User: How does a nanobody grip a surface where hydrophobic side chains lie among serines, acidic groups and exposed backbone? The target is a DUF7734 domain-containing protein from Cyanophyceae.

Target sequence: MSPLALLEAYSRAHPQEVLLVEVRVGEQEEGILIFKGVSSSLTGATVVDADVPLLPEEAMIVAVDRLRSPYNPSAPVYLERGILWEDFQRRCLGVS

Starting nanobody: EVQLLESGGGEVQPGGSLRLSCAASGFSIRRTAMHWYRQAPGKQREWVSTIITEGVTMYASSVKGRFTISRDNAKNTLYLQMSSLRAEDTAVYYCAKVSFRVRTGEGTYYWGQGTLVTVKP

Computed backbone of the complex, before any changes:
């Protein structure tokens, strides 16, 4: 299961949570938001074509923040912040 | 260049309805989380609603059940349908795109000029 698919599965299972995901693409930092299994870009750097894949194949998931829904960008309510991807992945894979 | 242009504001009676629009340019609203905020006179801007890809939506408790966020990806336009309006809904309404840099913790807000909604007593 790809990292994004695993994150989206977690999000579908926890509809009361919003995930903010730190992604590294080369030396660039990118962010994505996941809610109810649906992902969108938070950095929004691409303006040319909305059909571009959300994560390029070289993207590395760095860390995950768990927030309470609803996501208020001005006053986010964190449940957990800065969960390293390896730890989050281990947590999710323990559920089969 | 990211540009957002709100429209559709006006005066309404309590219990009335309005539909706000936000024309976006310089980026595609498809797969980008989009937000509505509002600022009442003398108060801080407050979050109202968020839409993410495929119509998944979130609302502040003060507007849930009365406001509906939506978008038209082909027109690159965001909407806020407001109903059962109350005097406390009087504010300048802004659509927004929020980017953040996780490494630095810095967020960047892109705002339109806003559109005024006045709910008369």
């Amino acid at each position: 299961m790809s990292p994004l698919a695993l994150l989206e599965a977690y999000s579908r299972a926890h509809p009361q949570e919003v995930l903010l995901v730190e992604v590294r693409v080369g030396e660039q930092e990118e962010g994505i938001l996941i809610f109810k299994g649906v992902s969108s870009s938070l950095t929004g750097a691409t303006v040319v074509d909305a059909d571009v894949p959300l994560l390029p194949e070289e993207a590395m998931i760095v860390a995950v923040d768990r927030l309470r829904s609803p996501y208020n960008p001005s006053a986010p309510v964190y449940l957990e912040r800065g969960i390293l991807w390896e730890d989050f992945q281990r947590r999710c894979l323990g559920v089969s | 260049e990211v540009q957002l242009l709100e429209s559709g504001g006006g005066e309404v009676q309590p219990g009335g309805s309005l539909r706000l629009s936000c024309a976006a340019s310089g980026f595609s609203i498809r797969r980008t989380a989009m937000h509505w905020y509002r600022q009442a006179p003398g108060k801080q801007r407050e979050w109202v609603s968020t839409i993410i890809t495929e119509g998944v939506t979130m609302y502040a408790s003060s507007v849930k059940g009365r406001f509906t966020i939506s978008r038209d990806n082909a027109k690159n336009t965001l909407y806020l349908q407001m109903s059962s309006l109350r005097a406390e809904d009087t504010a300048v309404y802004y659509c927004a795109k929020v980017s953040f840099r996780v490494r630095t913790g810095e967020g960047t807000y892109y705002w339109g000029q806003g559109t005024l909604v006045t709910v008369k007593p």

Reply: It has to cover the greasy patches while giving the polar groups it buries a hydrogen-bond partner. The structures and outcomes discussed here come from a computational model and, though plausible, have not been measured. Numbering runs sequentially along each chain, with no antibody scheme, and every mutation is in the binder.

User: What does T to F at position 53 do?

Reply: It is predicted to be tolerated, and the starting design stays the best so far. In CDR2, T53 rests against target V38. Phenylalanine keeps that contact and its backbone hydrogen-bonds to target S40, but the larger hydrophobic surface brings no evident benefit.

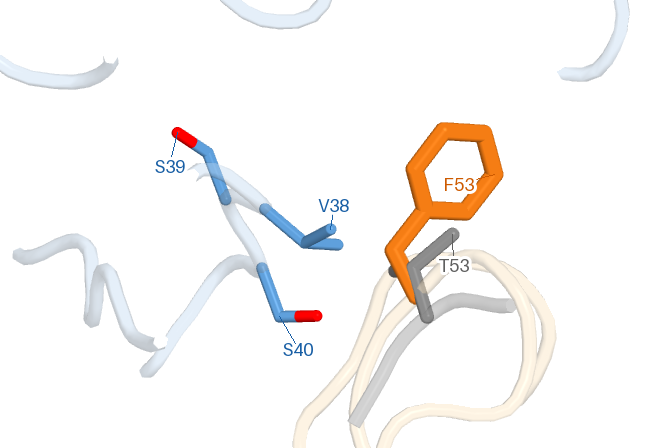
T to F at position 53, with the old side chain in gray, the new one in orange and target V38, S39 and S40 in blue. Only one of the repeated predictions is pictured each time, with dashes for its possible hydrogen bonds; the text follows the consensus of the predictions, so the two can differ.

User: And M to L at position 58 together with F to M at position 100?

Reply: The pair is predicted to be damaging and is dropped. M58 in CDR2 lies against target F35, P70 and Y71, while F100 in CDR3 covers target L20 and L42. Neither replacement can be placed reliably. Both remain hydrophobic, so shape may matter, but either mutation could be responsible.

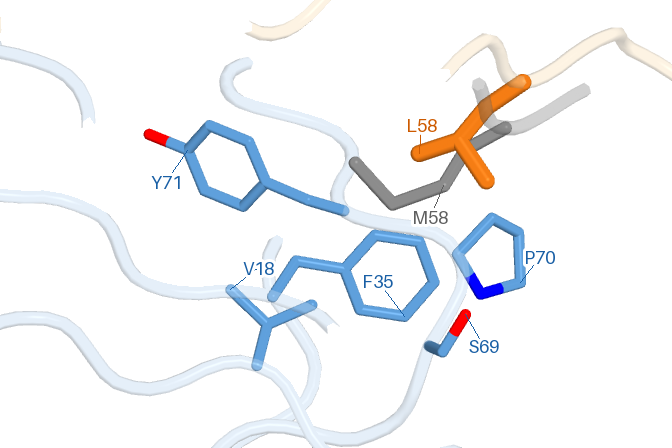
M to L at position 58, beside target F35, P70 and Y71.

User: What about S to V at position 28?

Reply: This variant is predicted to be neutral and is not kept. S28 in CDR1 only grazes target V47, so there may be little to lose. The valine's placement is too uncertain to explain more.

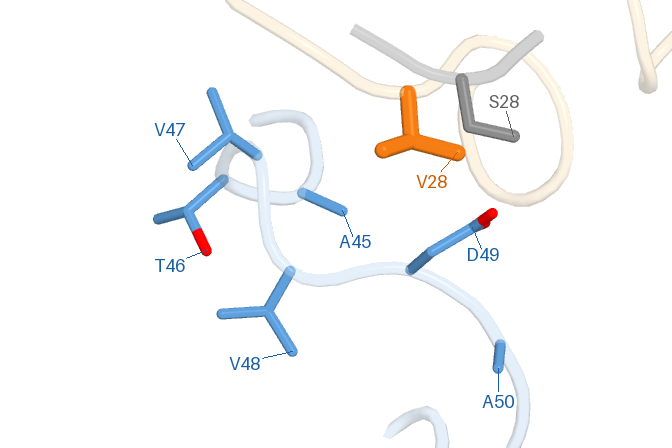
S to V at position 28, near target T46, V47 and V48.

User: How about A to S at position 33 with T to I at position 104?

Reply: They are predicted to be tolerated, without displacing the starting design. A33 in CDR1 brushes target S40, S41 and L42, whereas serine hydrogen-bonds to S40 and pairs backbone to backbone with S41. In CDR3, T104 has no steady partner, while the I104 backbone bonds to target R81. Binder K97 also gains a bond to the backbone of target T43. These bonds may merely repay the cost of displacing water.

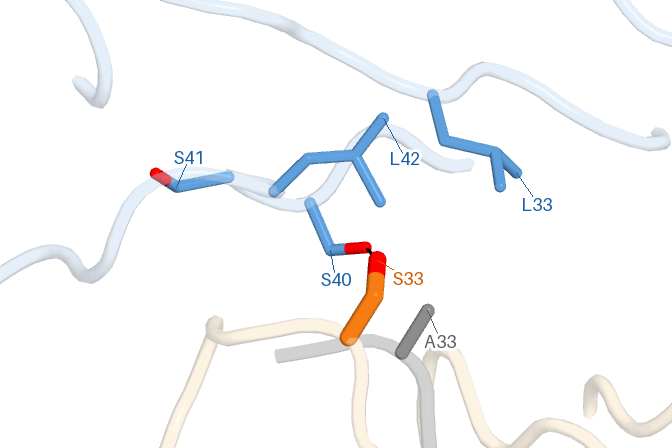
A to S at position 33, with target L33, S40, S41 and L42.

User: What happens with R to S at position 103?

Reply: The mutation is predicted to be advantageous, making this the best design so far. R103 in CDR3 bonds to target E29 through its backbone alone. Serine keeps that bond and adds one from its side chain. A short hydroxyl seems better placed for this carboxylate than a long, flexible arginine, despite the arginine's complementary charge.

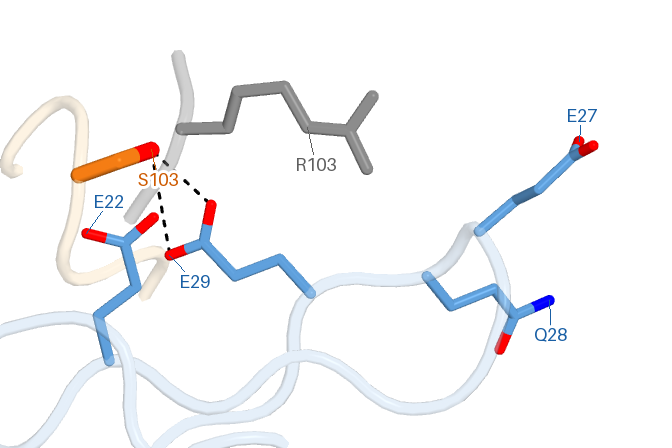
R to S at position 103, near target E22 and E29.

User: On that design, what does I to Y at position 52 do?

Reply: It is predicted to be severely damaging, so I52 stays. This CDR2 isoleucine nestles against target L33 and V38, and the tyrosine has no dependable modelled position. A long ring with a polar tip probably fits poorly on this hydrophobic patch.

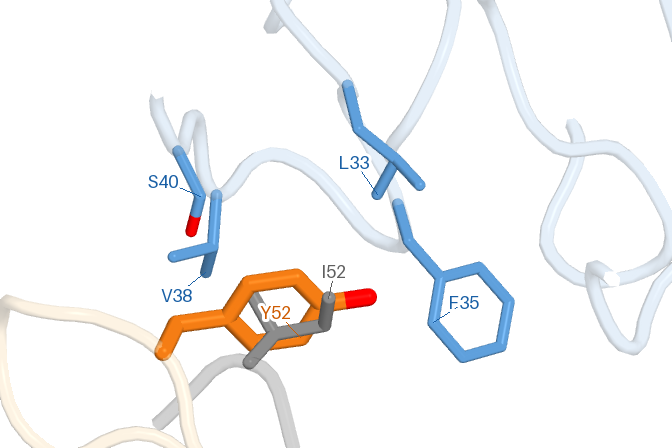
I to Y at position 52, facing target L33, F35 and V38.

User: And S to G at position 103?

Reply: Glycine is predicted to be damaging, and serine is retained. The bonds to target E29 give way to a backbone bond to target D65. Binder F100 loses its hold on target L42, and binder R101 leaves target E29. New contacts from binder R31, A33 and Y37, to target L54, S41 and P73 respectively, do not compensate. Losing the hydroxyl and loosening the backbone may let CDR3 shift.

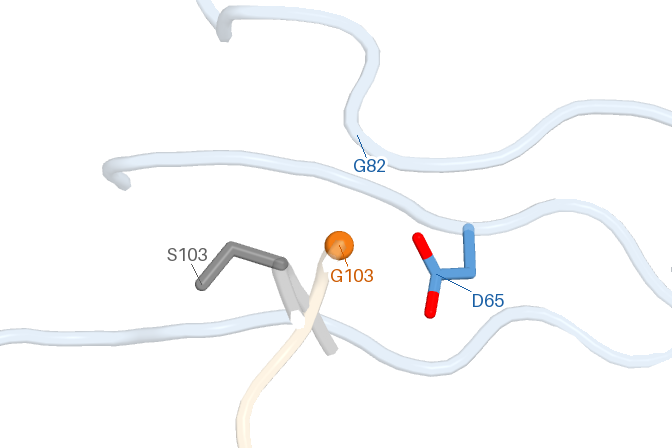
S to G at position 103, with the old binder laid onto the new pose near target D65 and G82.

User: What about S to V at position 99?

Reply: This one is predicted to be advantageous and is carried forward with S103. S99 in CDR3 only skims target L42 and T43, whereas valine packs against T43. Binder T32 also gains a hydrogen bond to the backbone of target S41. The branched side chain plausibly fills space that serine leaves open.

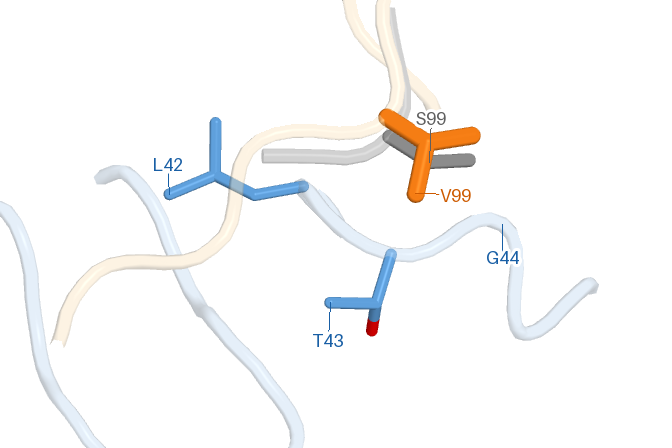
S to V at position 99, beside target L42, T43 and G44.

User: How does A to P at position 33 fare?

Reply: Proline is predicted to be advantageous and joins the best design so far. The A33 backbone now hydrogen-bonds to target S40, and proline, which has no amide hydrogen, packs against that residue instead. A close fit and a stiffer CDR1 may outweigh the lost bond.

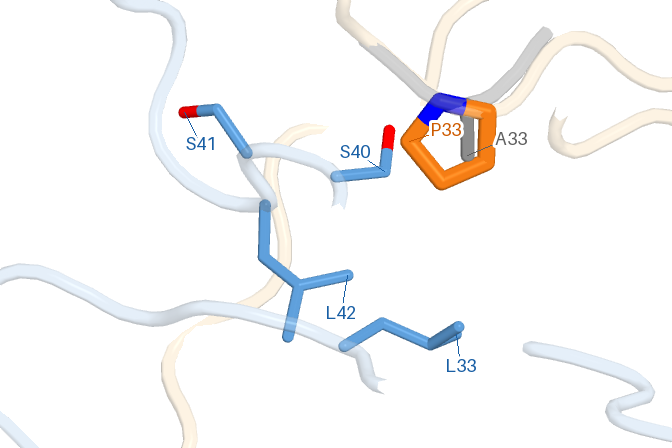
A to P at position 33, with target L33, S40, S41 and L42.

User: What does R to S at position 30 do?

Reply: It is predicted to be tolerated, with no gain, so R30 remains. This CDR1 arginine hydrogen-bonds to the backbone of target V48, while serine finds no lasting contact. Elsewhere, binder W47 gains packing against target Y71. The arginine's bond appears dispensable.

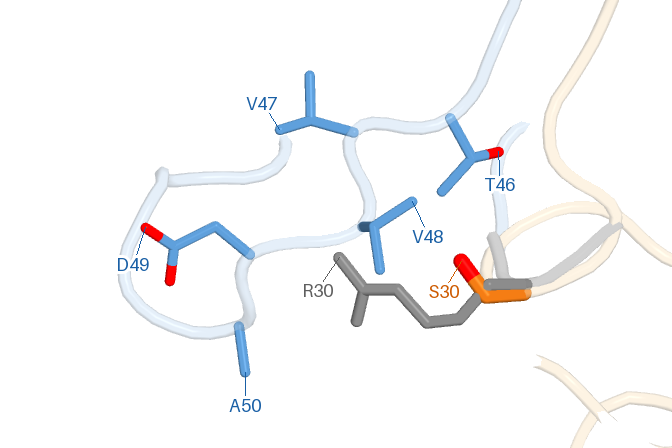
R to S at position 30, near target V47, V48 and A50.

User: And R to N at position 31?

Reply: The predicted effect is neutral, and the variant is set aside. Asparagine loses the arginine's bonds to the backbone of target A50 and V52, but keeps the main-chain bonds to target S40 and S41. This CDR1 position may therefore work mostly through its backbone.

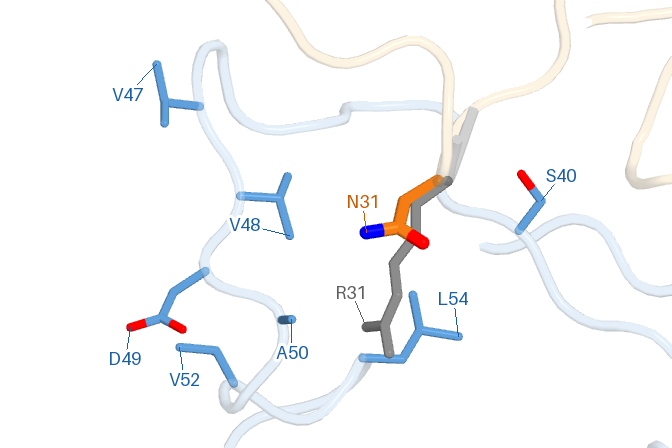
R to N at position 31, with target S40, A50, V52 and L54.

User: With V99 and P33 in place, what does S to G at position 103 do?

Reply: Here it is predicted to be severely damaging, and S103 stays. Its hydrogen bonds to target E29 dwindle to glancing contact with target E22 and E29, and binder T104 loses its backbone bond to target R81. Both glycine variants suggest that serine anchors this stretch of CDR3, and that small size alone is not enough.

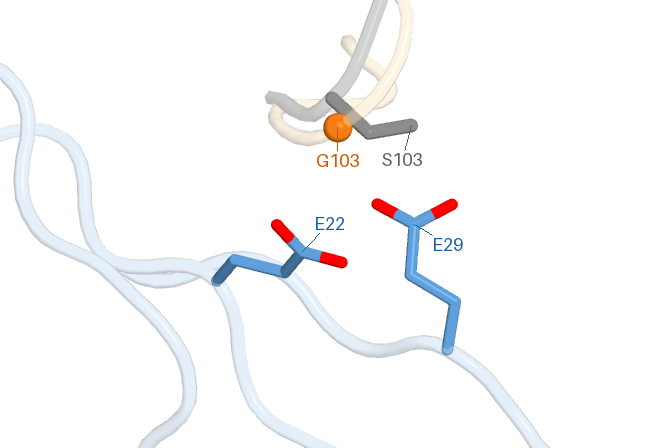
S to G at position 103, beside target E22 and E29.

User: What about T to I at position 32 plus T to P at position 57?

Reply: Together they are predicted to be advantageous, and both enter the best design so far. In CDR1, T32 hydrogen-bonds to target S40 and S41, while isoleucine packs against S41 instead. Position 57 in CDR2 hardly reaches target F35 with either residue. Binder Y37 gains packing against target S74, and binder R31 loses its backbone bond to target S40. Better packing or a stiffer CDR2 could explain the gain, but no variant separates them.

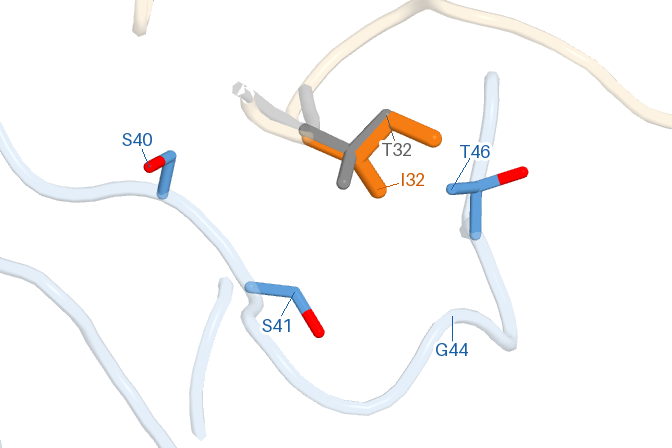
T to I at position 32, near target S40, S41, G44 and T46.

User: How about Y to W at position 59?

Reply: Tryptophan is predicted to be tolerated but is not adopted. Either ring at this CDR2 position makes only slight contact with target P70, so the extra bulk probably has nothing to grip.

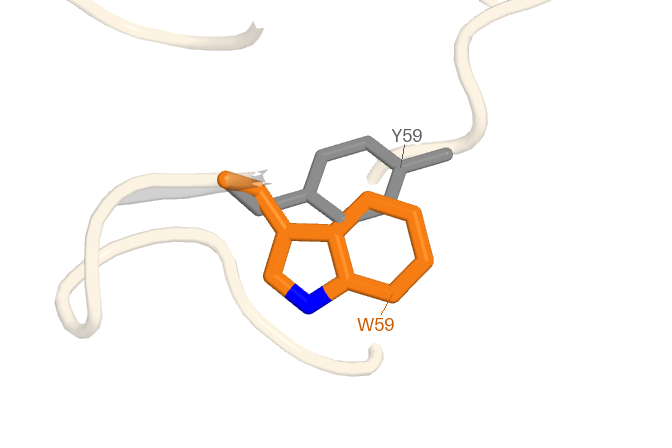
Y to W at position 59, with no target residue close enough to be drawn.

User: And T to S at position 53?

Reply: This is predicted to be neutral, leaving T53 in place. Serine gives up packing against target V38 and forms hydrogen bonds with target S40 and the backbone of target S39. Given the phenylalanine result, this position seems to accept greasy and polar contacts about equally.

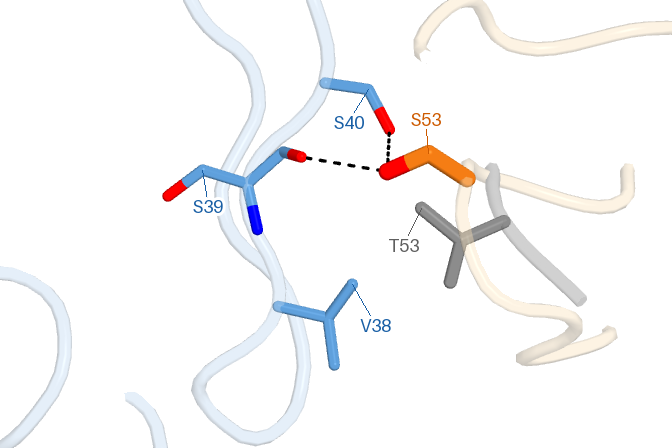
T to S at position 53, beside target V38, S39 and S40.

User: What happens with T to Y at position 50?

Reply: The variant is predicted to be highly damaging and is discarded. T50 in CDR2 hydrogen-bonds to the backbone of target Y71. Tyrosine does too, and adds packing against target P70 and Y71. However, binder Y37 loses its bond and packing with target S74, and binder M58 loses target Y71. The ring apparently makes its own contacts at its neighbours' expense.

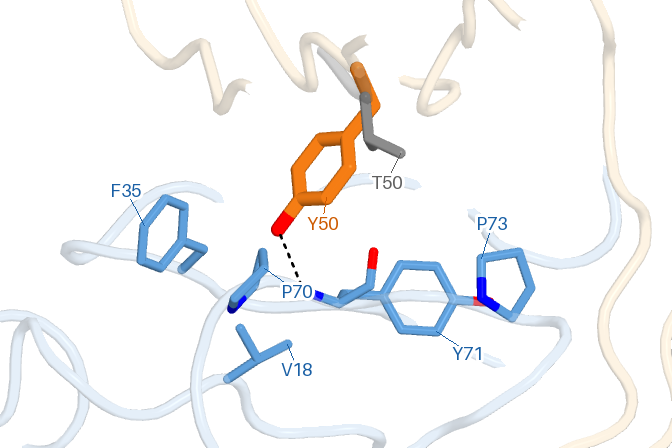
T to Y at position 50, with target F35, P70, Y71 and P73.

User: Now that I32 and P57 are present, what does R to S at position 30 do?

Reply: Again it is predicted to be tolerated, and the best design so far is unchanged. R30 packs against target V48 and bonds to its backbone, while serine only brushes target T46 and V48. Binder R31 picks up a bond to the backbone of target V47, which may offset the loss.

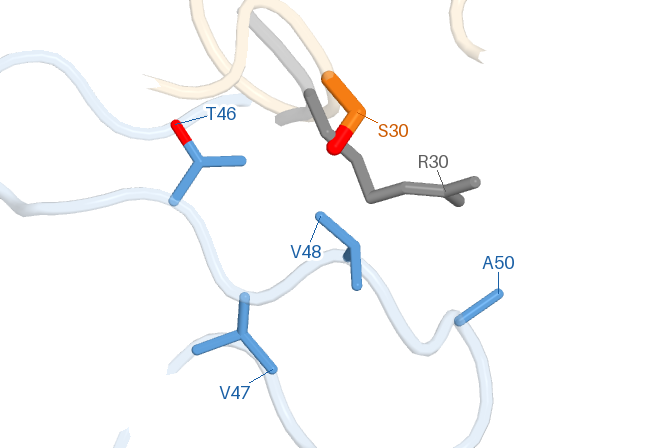
R to S at position 30, near target T46, V47 and V48.

User: What about M to F at position 58 with R to A at position 101?

Reply: The combination is predicted to be severely damaging, and neither mutation is kept. M58 sits against target F35, P70 and Y71, and R101 in CDR3 packs against target E29 and forms a salt bridge with it. The modelled arrangement is uncertain for both replacements. Alanine cannot make the salt bridge, and a rigid ring may not fit where methionine bends, but their effects cannot be told apart.

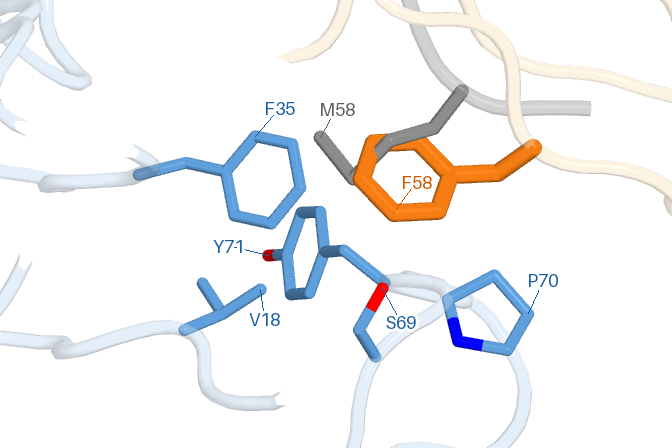
M to F at position 58, beside target F35, P70 and Y71.

User: And P to W at position 33?

Reply: Tryptophan is predicted to be highly damaging, so P33 stays. Proline fits against target S40, while tryptophan takes up no well-defined position. Since alanine, serine and proline are all accommodated, the space is probably too tight for an indole ring.

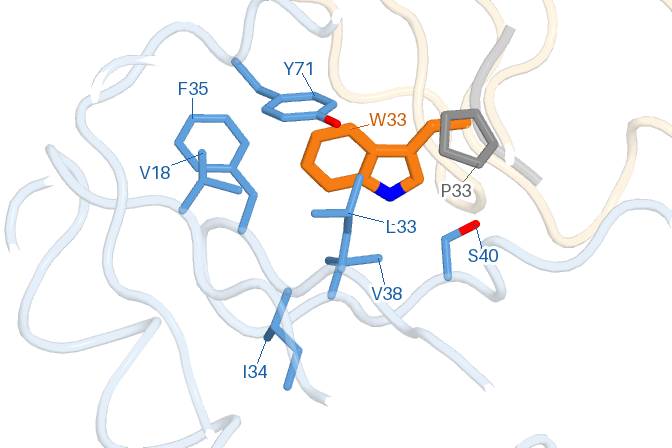
P to W at position 33, among target L33, F35, V38 and S40.

User: Which design is best overall?

Reply: It is the one carrying T to I at position 32, A to P at 33, T to P at 57, S to V at 99 and R to S at 103. It is predicted to be far better than the start.

Its sequence: EVQLLESGGGEVQPGGSLRLSCAASGFSIRRIPMHWYRQAPGKQREWVSTIITEGVPMYASSVKGRFTISRDNAKNTLYLQMSSLRAEDTAVYYCAKVVFRVSTGEGTYYWGQGTLVTVKP

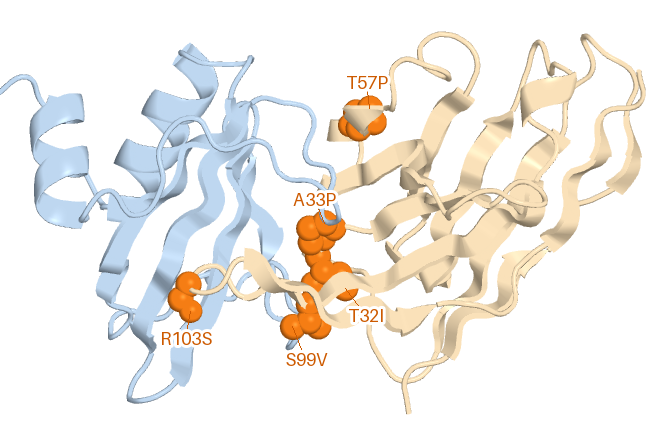
The whole final complex, with the target in pale blue, the binder in pale orange and side chains that differ from the start as orange spheres.

User: What does this target want from a binder?

Reply: The predictions favor closely fitted hydrophobic side chains supported by hydrogen bonds. Binder I52, V56 and M58 cover the patch around target L33, F35 and V38, while binder H35, Y37, W47, T50 and Y109 line the target loop from P70 to S74. Along target S40 and S41, they favor backbone pairing from binder position 31 and a compact proline at 33, with I32 supported only in combination with P57.

In CDR3, they favor a small branched side chain at 99 against target T43 and a serine hydroxyl at 103 for target E29. The best design also keeps F100 over target L20 and L42 and the positive R101 beside target E29, although no variant changes either alone.

Binder positions 28, 30, 31, 53 and 59 accept the replacements tried, with no predicted gain. The changes to avoid are large aromatic rings at 33, 50 and 52, glycine at 103, and the paired replacements of M58 with F100 or R101. Across this site, the predictions favor a side chain that fits its space over one that simply adds contacts.